Q: The target is acyloxyacyl hydrolase from Rhodobacterales. Its sequence is: MMRAGWRAAAVLALVLLAPAASGEERRSYSLFTGILTDNTWEDYFLTPWETDPQDPGFLGVALTQPLGRGFETRFGEIRWEVEFQIVRHTGVQSNWEFNLPVTARLVPEEPLLGLFDTAAFGIGPSLADKPPALEKMRGGEAQKAQVYWFAEVEHRSRSRDCCSLFARIHHRSDAYGAIGEGGSSNGLVLGLRSSF

The starting design, an 81-residue minibinder, is: NKEEEENMELIEEAARLFVKVALALYENDDEAKERLEGRSEDMFDAAMRAARKTKNPKMAKLLRGIAAVFAFLAYVLKHSR

What is the site like?

A: It is a largely hydrophobic surface of strands, with neighbouring loops and helical segments, met by the binder's first and third helices. All structures and effects on binding here come from computation, not experiment.

Q: Each round edits the parent, the best design so far. First is K61E. Binder Lys61, in helix 3, hydrogen-bonds to the backbone of target Gly182. Is the edit affinity-enhancing, affinity-reducing or neutral?

A: Strongly affinity-reducing, by prediction. The variant cannot be placed reliably. Glutamate cannot donate lysine's hydrogen bond and reverses the charge, either of which may matter.

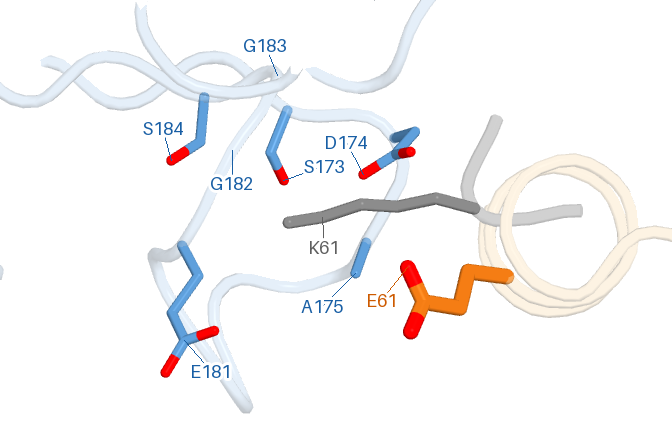
K61E near target Asp174, Gly182 and Ser184, with the old side chain gray, the new one orange and target residues blue. These views use one predicted model apiece and draw its polar contacts as dashes; some don't hold up in repeat predictions, and the text doesn't count them.

Q: Binder Ala68, in helix 3, grazes target Ile123. Is A68L an upgrade?

A: No, a predicted downgrade. No dependable binding arrangement emerges, perhaps because leucine needs more room than is available.

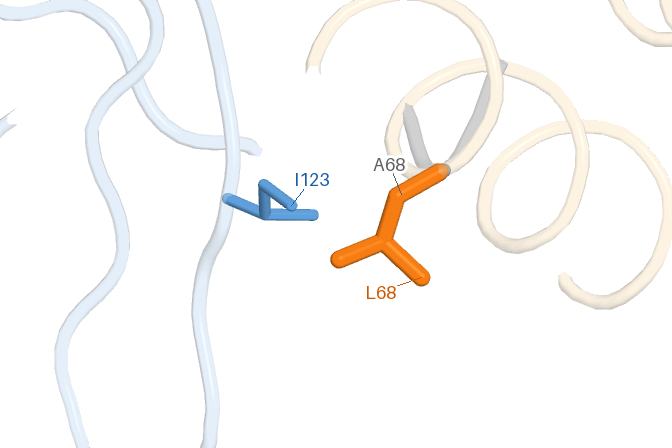
A68L beside target Ile123.

Q: Next come F18Y and Y75F. Binder Phe18, in helix 1, rests on target Leu100, Val102, Gly124 and Pro125; Tyr75, in helix 3, on target Phe71 and Trp80. Does this variant bind worse than the parent?

A: No, it is predicted to bind far better, and becomes the parent. Tyr18 keeps most of the packing and hydrogen-bonds to the backbone of target Leu100 and Val102, while Phe75 keeps both aromatic partners. The new bonds plausibly help, but neither edit is tested alone.

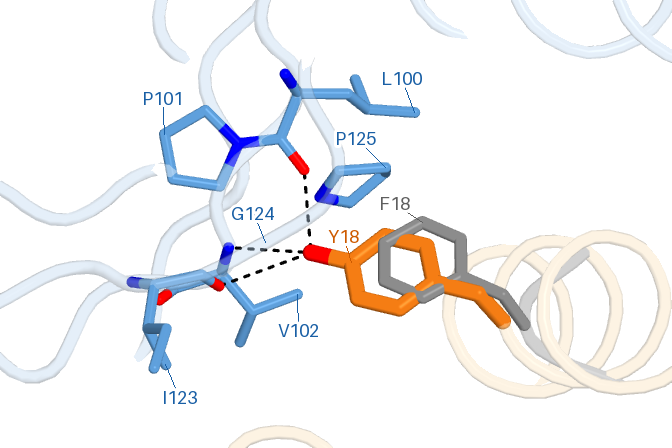
F18Y among target Leu100, Val102, Gly124 and Pro125.

Q: Binder Tyr26, in helix 1, touches target Ala18, Gln65 and Leu67 and hydrogen-bonds to the Pro19 backbone. Binder Asn28, in a loop, brushes target Gly68 and Arg69. What follows from Y26M with N28Y?

A: Decline, and a steep one in the model. Met26 meets target Val15, Leu16, Leu67 and Val82, and Tyr28 lies against target Leu67 and Gly68. Losing the ring at 26 may hurt, though the two effects cannot be separated.

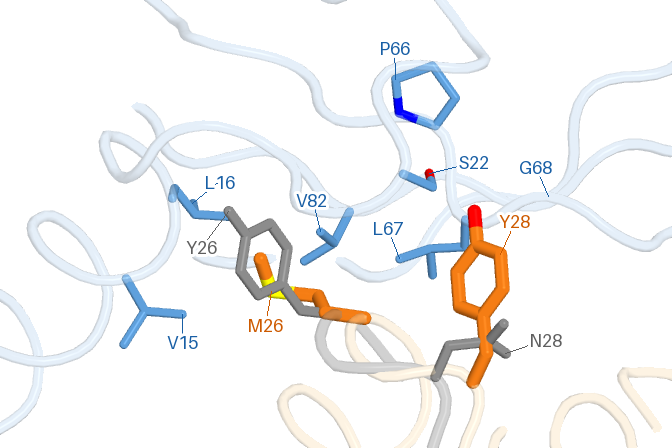
Y26M and N28Y with target Val15, Leu16, Leu67, Gly68 and Val82.

Q: Binder Val69, in helix 3, sits against target Ile123 and Val147. How would you classify V69I?

A: Neutral for predicted affinity, so valine stays. Ile69 also reaches target Gly124, and binder Leu25 gains a backbone hydrogen bond with target Gly68. The extra carbon seems tolerated without adding much.

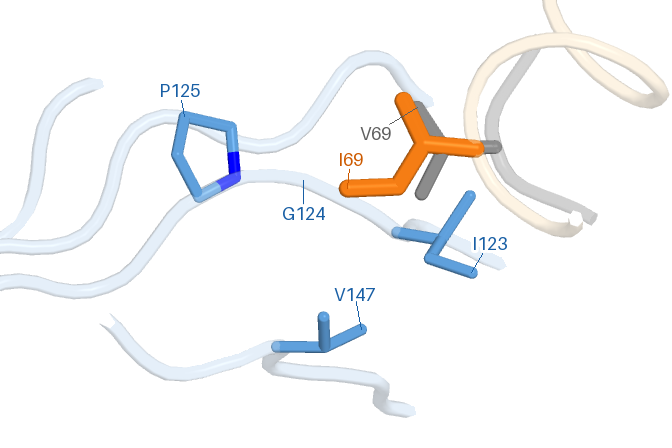
V69I beside target Ile123, Gly124 and Val147.

Q: Binder Arg16, in helix 1, has no consistent partner, while His79, in helix 3, leans on target Phe71. Is R16E with H79W an upgrade?

A: No, a large computed downgrade. Binder Glu16 and Glu12 form salt bridges with target Arg7 and Arg3, respectively, and binder Ser80 meets target Trp80. Trp79 still touches target Phe71, but binder Phe75 no longer does. The bulkier ring may disturb that packing, though R16E could also be responsible.

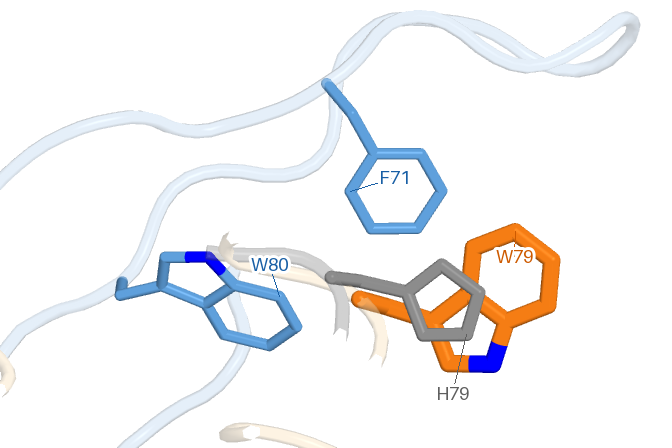
H79W with target Phe71 and Trp80.

Q: Binder Leu25, in helix 1, contacts target Leu67, and His79 contacts target Phe71. Is binding worse after L25T with H79L?

A: Yes, it is modelled as far worse, with no trustworthy placement. Either contact could be suffering; this pair alone cannot say which.

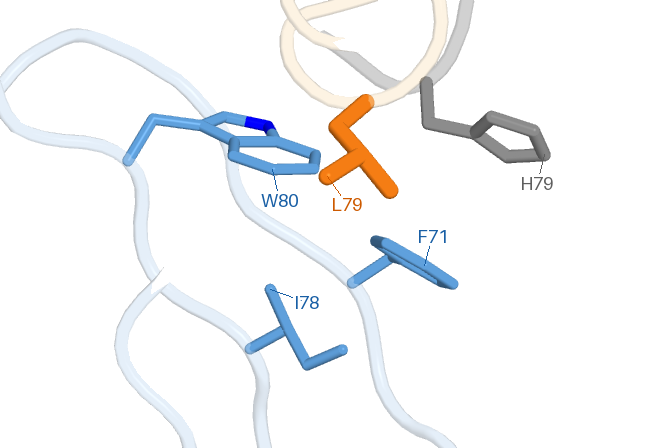
H79L, with the variant laid onto the parent's pose, near target Phe71, Ile78 and Trp80.

Q: Binder Gly65, in helix 3, only just reaches target Val147. A verdict on the effect of G65A?

A: Decline, in predicted binding. Ala65 now presses against that valine, so the contacts do not explain the loss. Possibly the helix lies too close to accept a methyl comfortably.

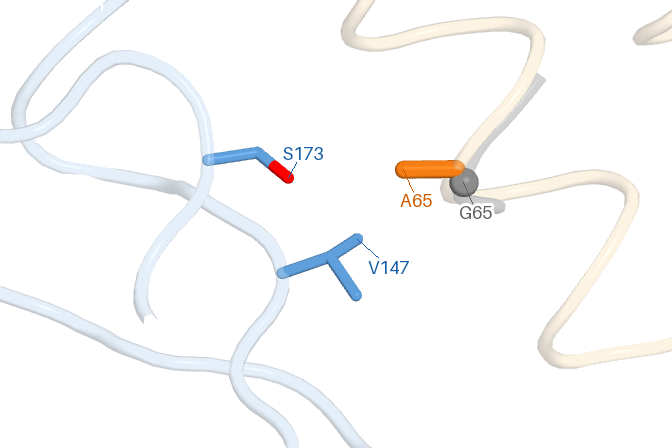
G65A near target Val147 and Ser173.

Q: How does L25T classify alone, changing the binder leucine that meets target Leu67?

A: As sharply affinity-reducing in the prediction, which leaves the binder's position uncertain. Threonine is shorter, more polar and less suited to a helix, so it probably supports this hydrophobic contact poorly.

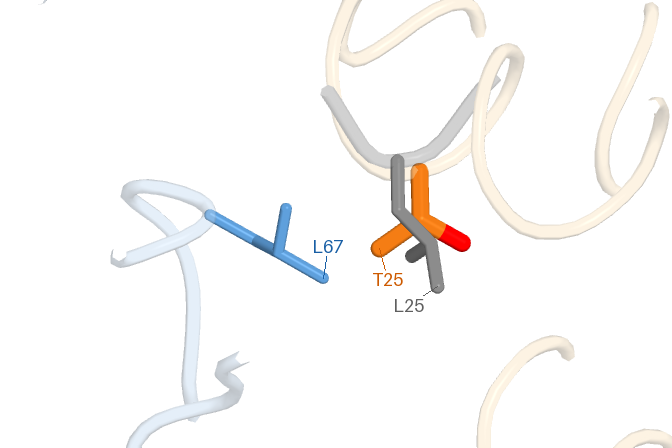
L25T beside target Leu67.

Q: And is H79L alone, replacing the binder ring against target Phe71, an upgrade?

A: No, a severe predicted downgrade, again without a reliable complex. Hydrophobicity alone seems insufficient; histidine's flat shape or polar nitrogens may matter.

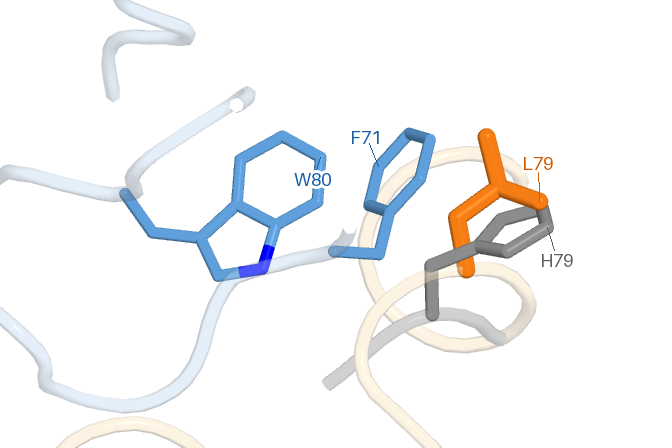
H79L with target Phe71 and Trp80.

Q: Now Y26L joins H79L. Binder Tyr26 contacts target Ala18, Pro19, Gln65 and Leu67, and His79 target Phe71. Is this a worse binder than the parent?

A: Yes, it is expected to bind far worse, and its contacts are unresolved. H79L does comparable damage alone, so this says little about Leu26.

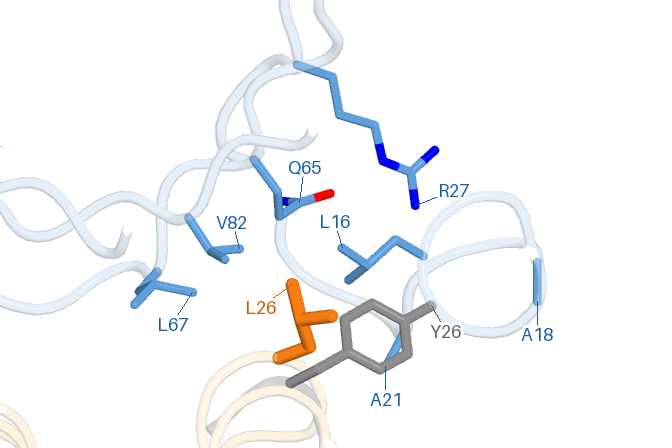
Y26L among target Ala18, Gln65, Leu67 and Val82.

Q: Binder Asp30, in helix 2, forms a salt bridge with target Arg69. What does D30N bring?

A: Decline, as computed. Asn30 has no lasting target contact. Binder Lys33 is no longer near the like-charged target Arg69, but that apparently fails to offset the lost salt bridge.

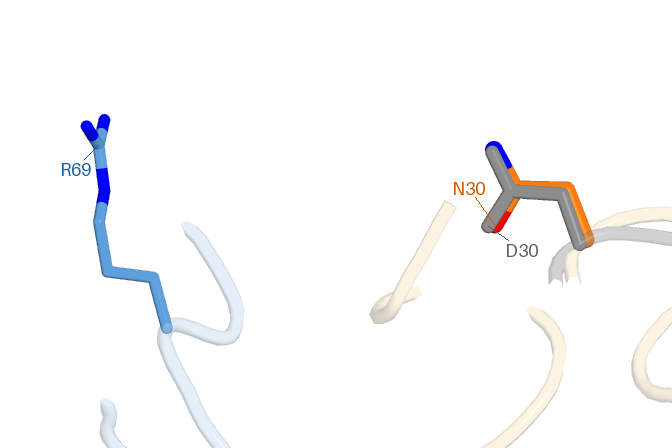
D30N beside target Arg69.

Q: Returning to binder His79 and its contact with target Phe71, which class is H79D?

A: Affinity-reducing, by a wide predicted margin. No convincing arrangement appears. A short, charged carboxylate is probably a poor partner for an aromatic face.

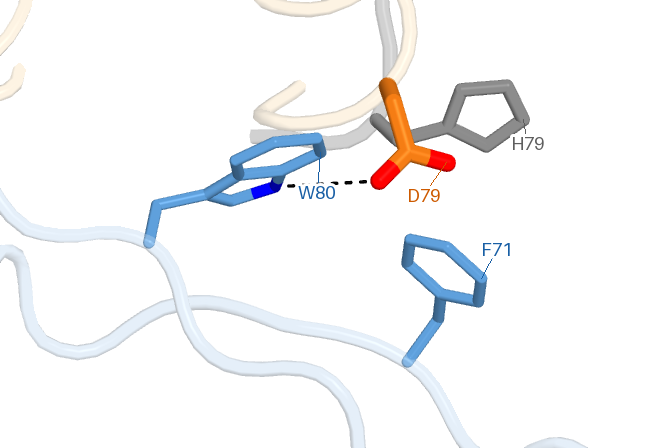
H79D with target Phe71 and Trp80.

Q: Binder Glu4, early in helix 1, makes no regular contact with the target. Is E4K an upgrade?

A: No, more of a predicted sidegrade, and it is not kept. Lys4 finds no partner either, which likely explains why reversing the charge matters so little.

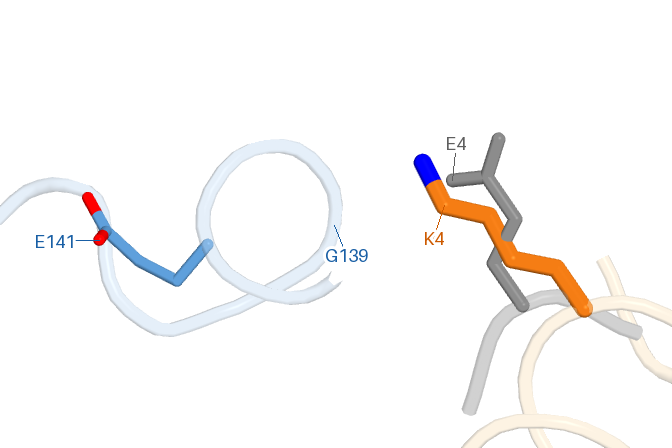
E4K with target Gly139 and Glu141.

Q: Binder Ala22, also in helix 1, likewise lacks a consistent contact. Is binding worse after A22V?

A: No, it is modelled as far better, and this becomes the parent. Val22 reaches target Val82, its two extra methyl groups probably filling a hydrophobic gap that alanine leaves open.

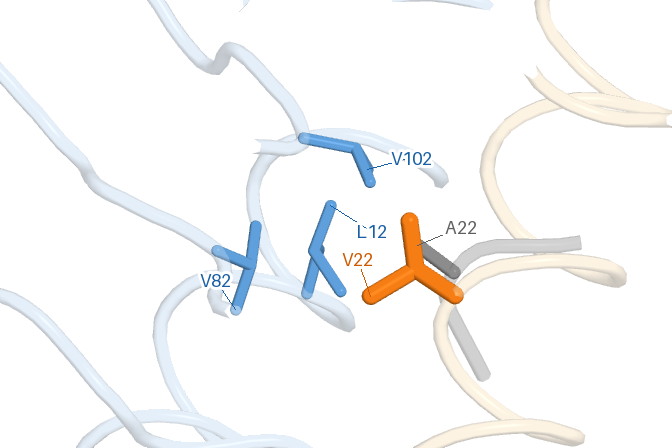
A22V among target Leu12, Val82 and Val102.

Q: Binder Phe72, in helix 3, nestles against target Val102, Ala104, Phe121 and Ile123. What is the binding consequence of F72W?

A: None, or nearly none, is predicted, so phenylalanine stays. Trp72 touches target Trp80, Ala104, Phe121 and Ile123 and hydrogen-bonds to the Val102 backbone. The binder shifts: its Leu25 and Asn28 gain contacts around target Gly68 and Arg69, while its Tyr18, Leu62 and Val69 each lose some packing. Gains and losses may cancel.

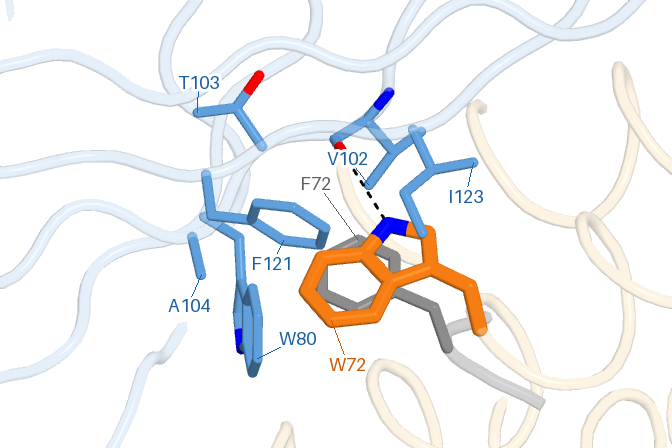
F72W among target Trp80, Val102, Ala104, Phe121 and Ile123.

Q: In this parent, binder Tyr26 lies against target Val15, Gln65 and Leu67. How would you classify Y26W?

A: Neutral for modelled affinity, and it is not kept. Trp26 retains target Gln65 and Leu67 but loses Val15, suggesting that either aromatic ring can cover the main patch.

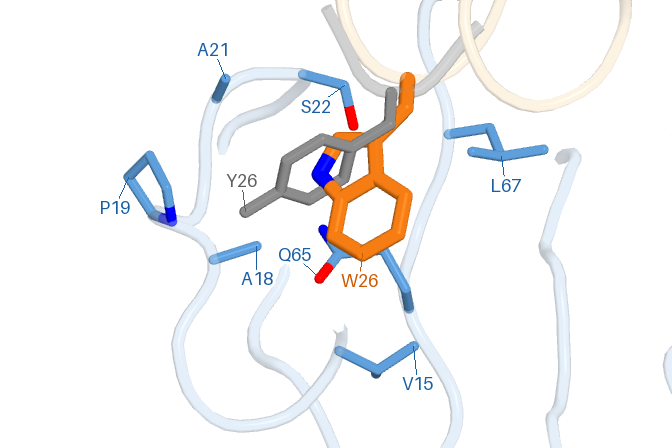
Y26W near target Val15, Gln65 and Leu67.

Q: Which design ranks best overall?

A: The one carrying F18Y, A22V and Y75F, predicted to bind far better than the start, with a confidently modelled interface. Its sequence is: NKEEEENMELIEEAARLYVKVVLALYENDDEAKERLEGRSEDMFDAAMRAARKTKNPKMAKLLRGIAAVFAFLAFVLKHSR

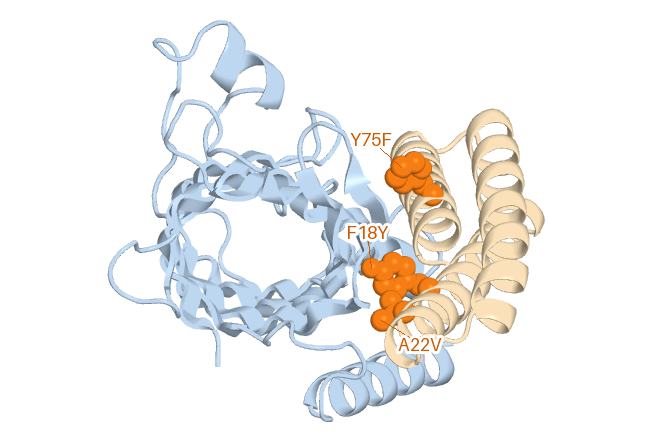
The whole final complex, with the target pale blue, the binder pale orange and side chains that differ from the start as orange spheres.

Q: What does this target want from a binder?

A: The predictions favor closely fitted hydrophobic packing from two helices, supported by polar contacts. On binder helix 1, that means valine at 22 against target Val82, leucine at 25 against target Leu67, and probably an aromatic at 26. Tyrosine at 18, bonding to the target backbone, is favored jointly with phenylalanine at 75.

On binder helix 3, they favor lysine at 61 toward target Gly182 and Ser184, glycine at 65, alanine at 68, valine or isoleucine at 69, a large aromatic at 72, and histidine at 79 against target Phe71. On helix 2, aspartate at 30 suits target Arg69.

They disfavor enlarging binder positions 65 or 68, reversing the charge at 61, neutralizing 30, threonine at 25, and leucine or aspartate at 79. Extra contacts alone do not ensure better predicted binding; the side chain apparently has to fit the space.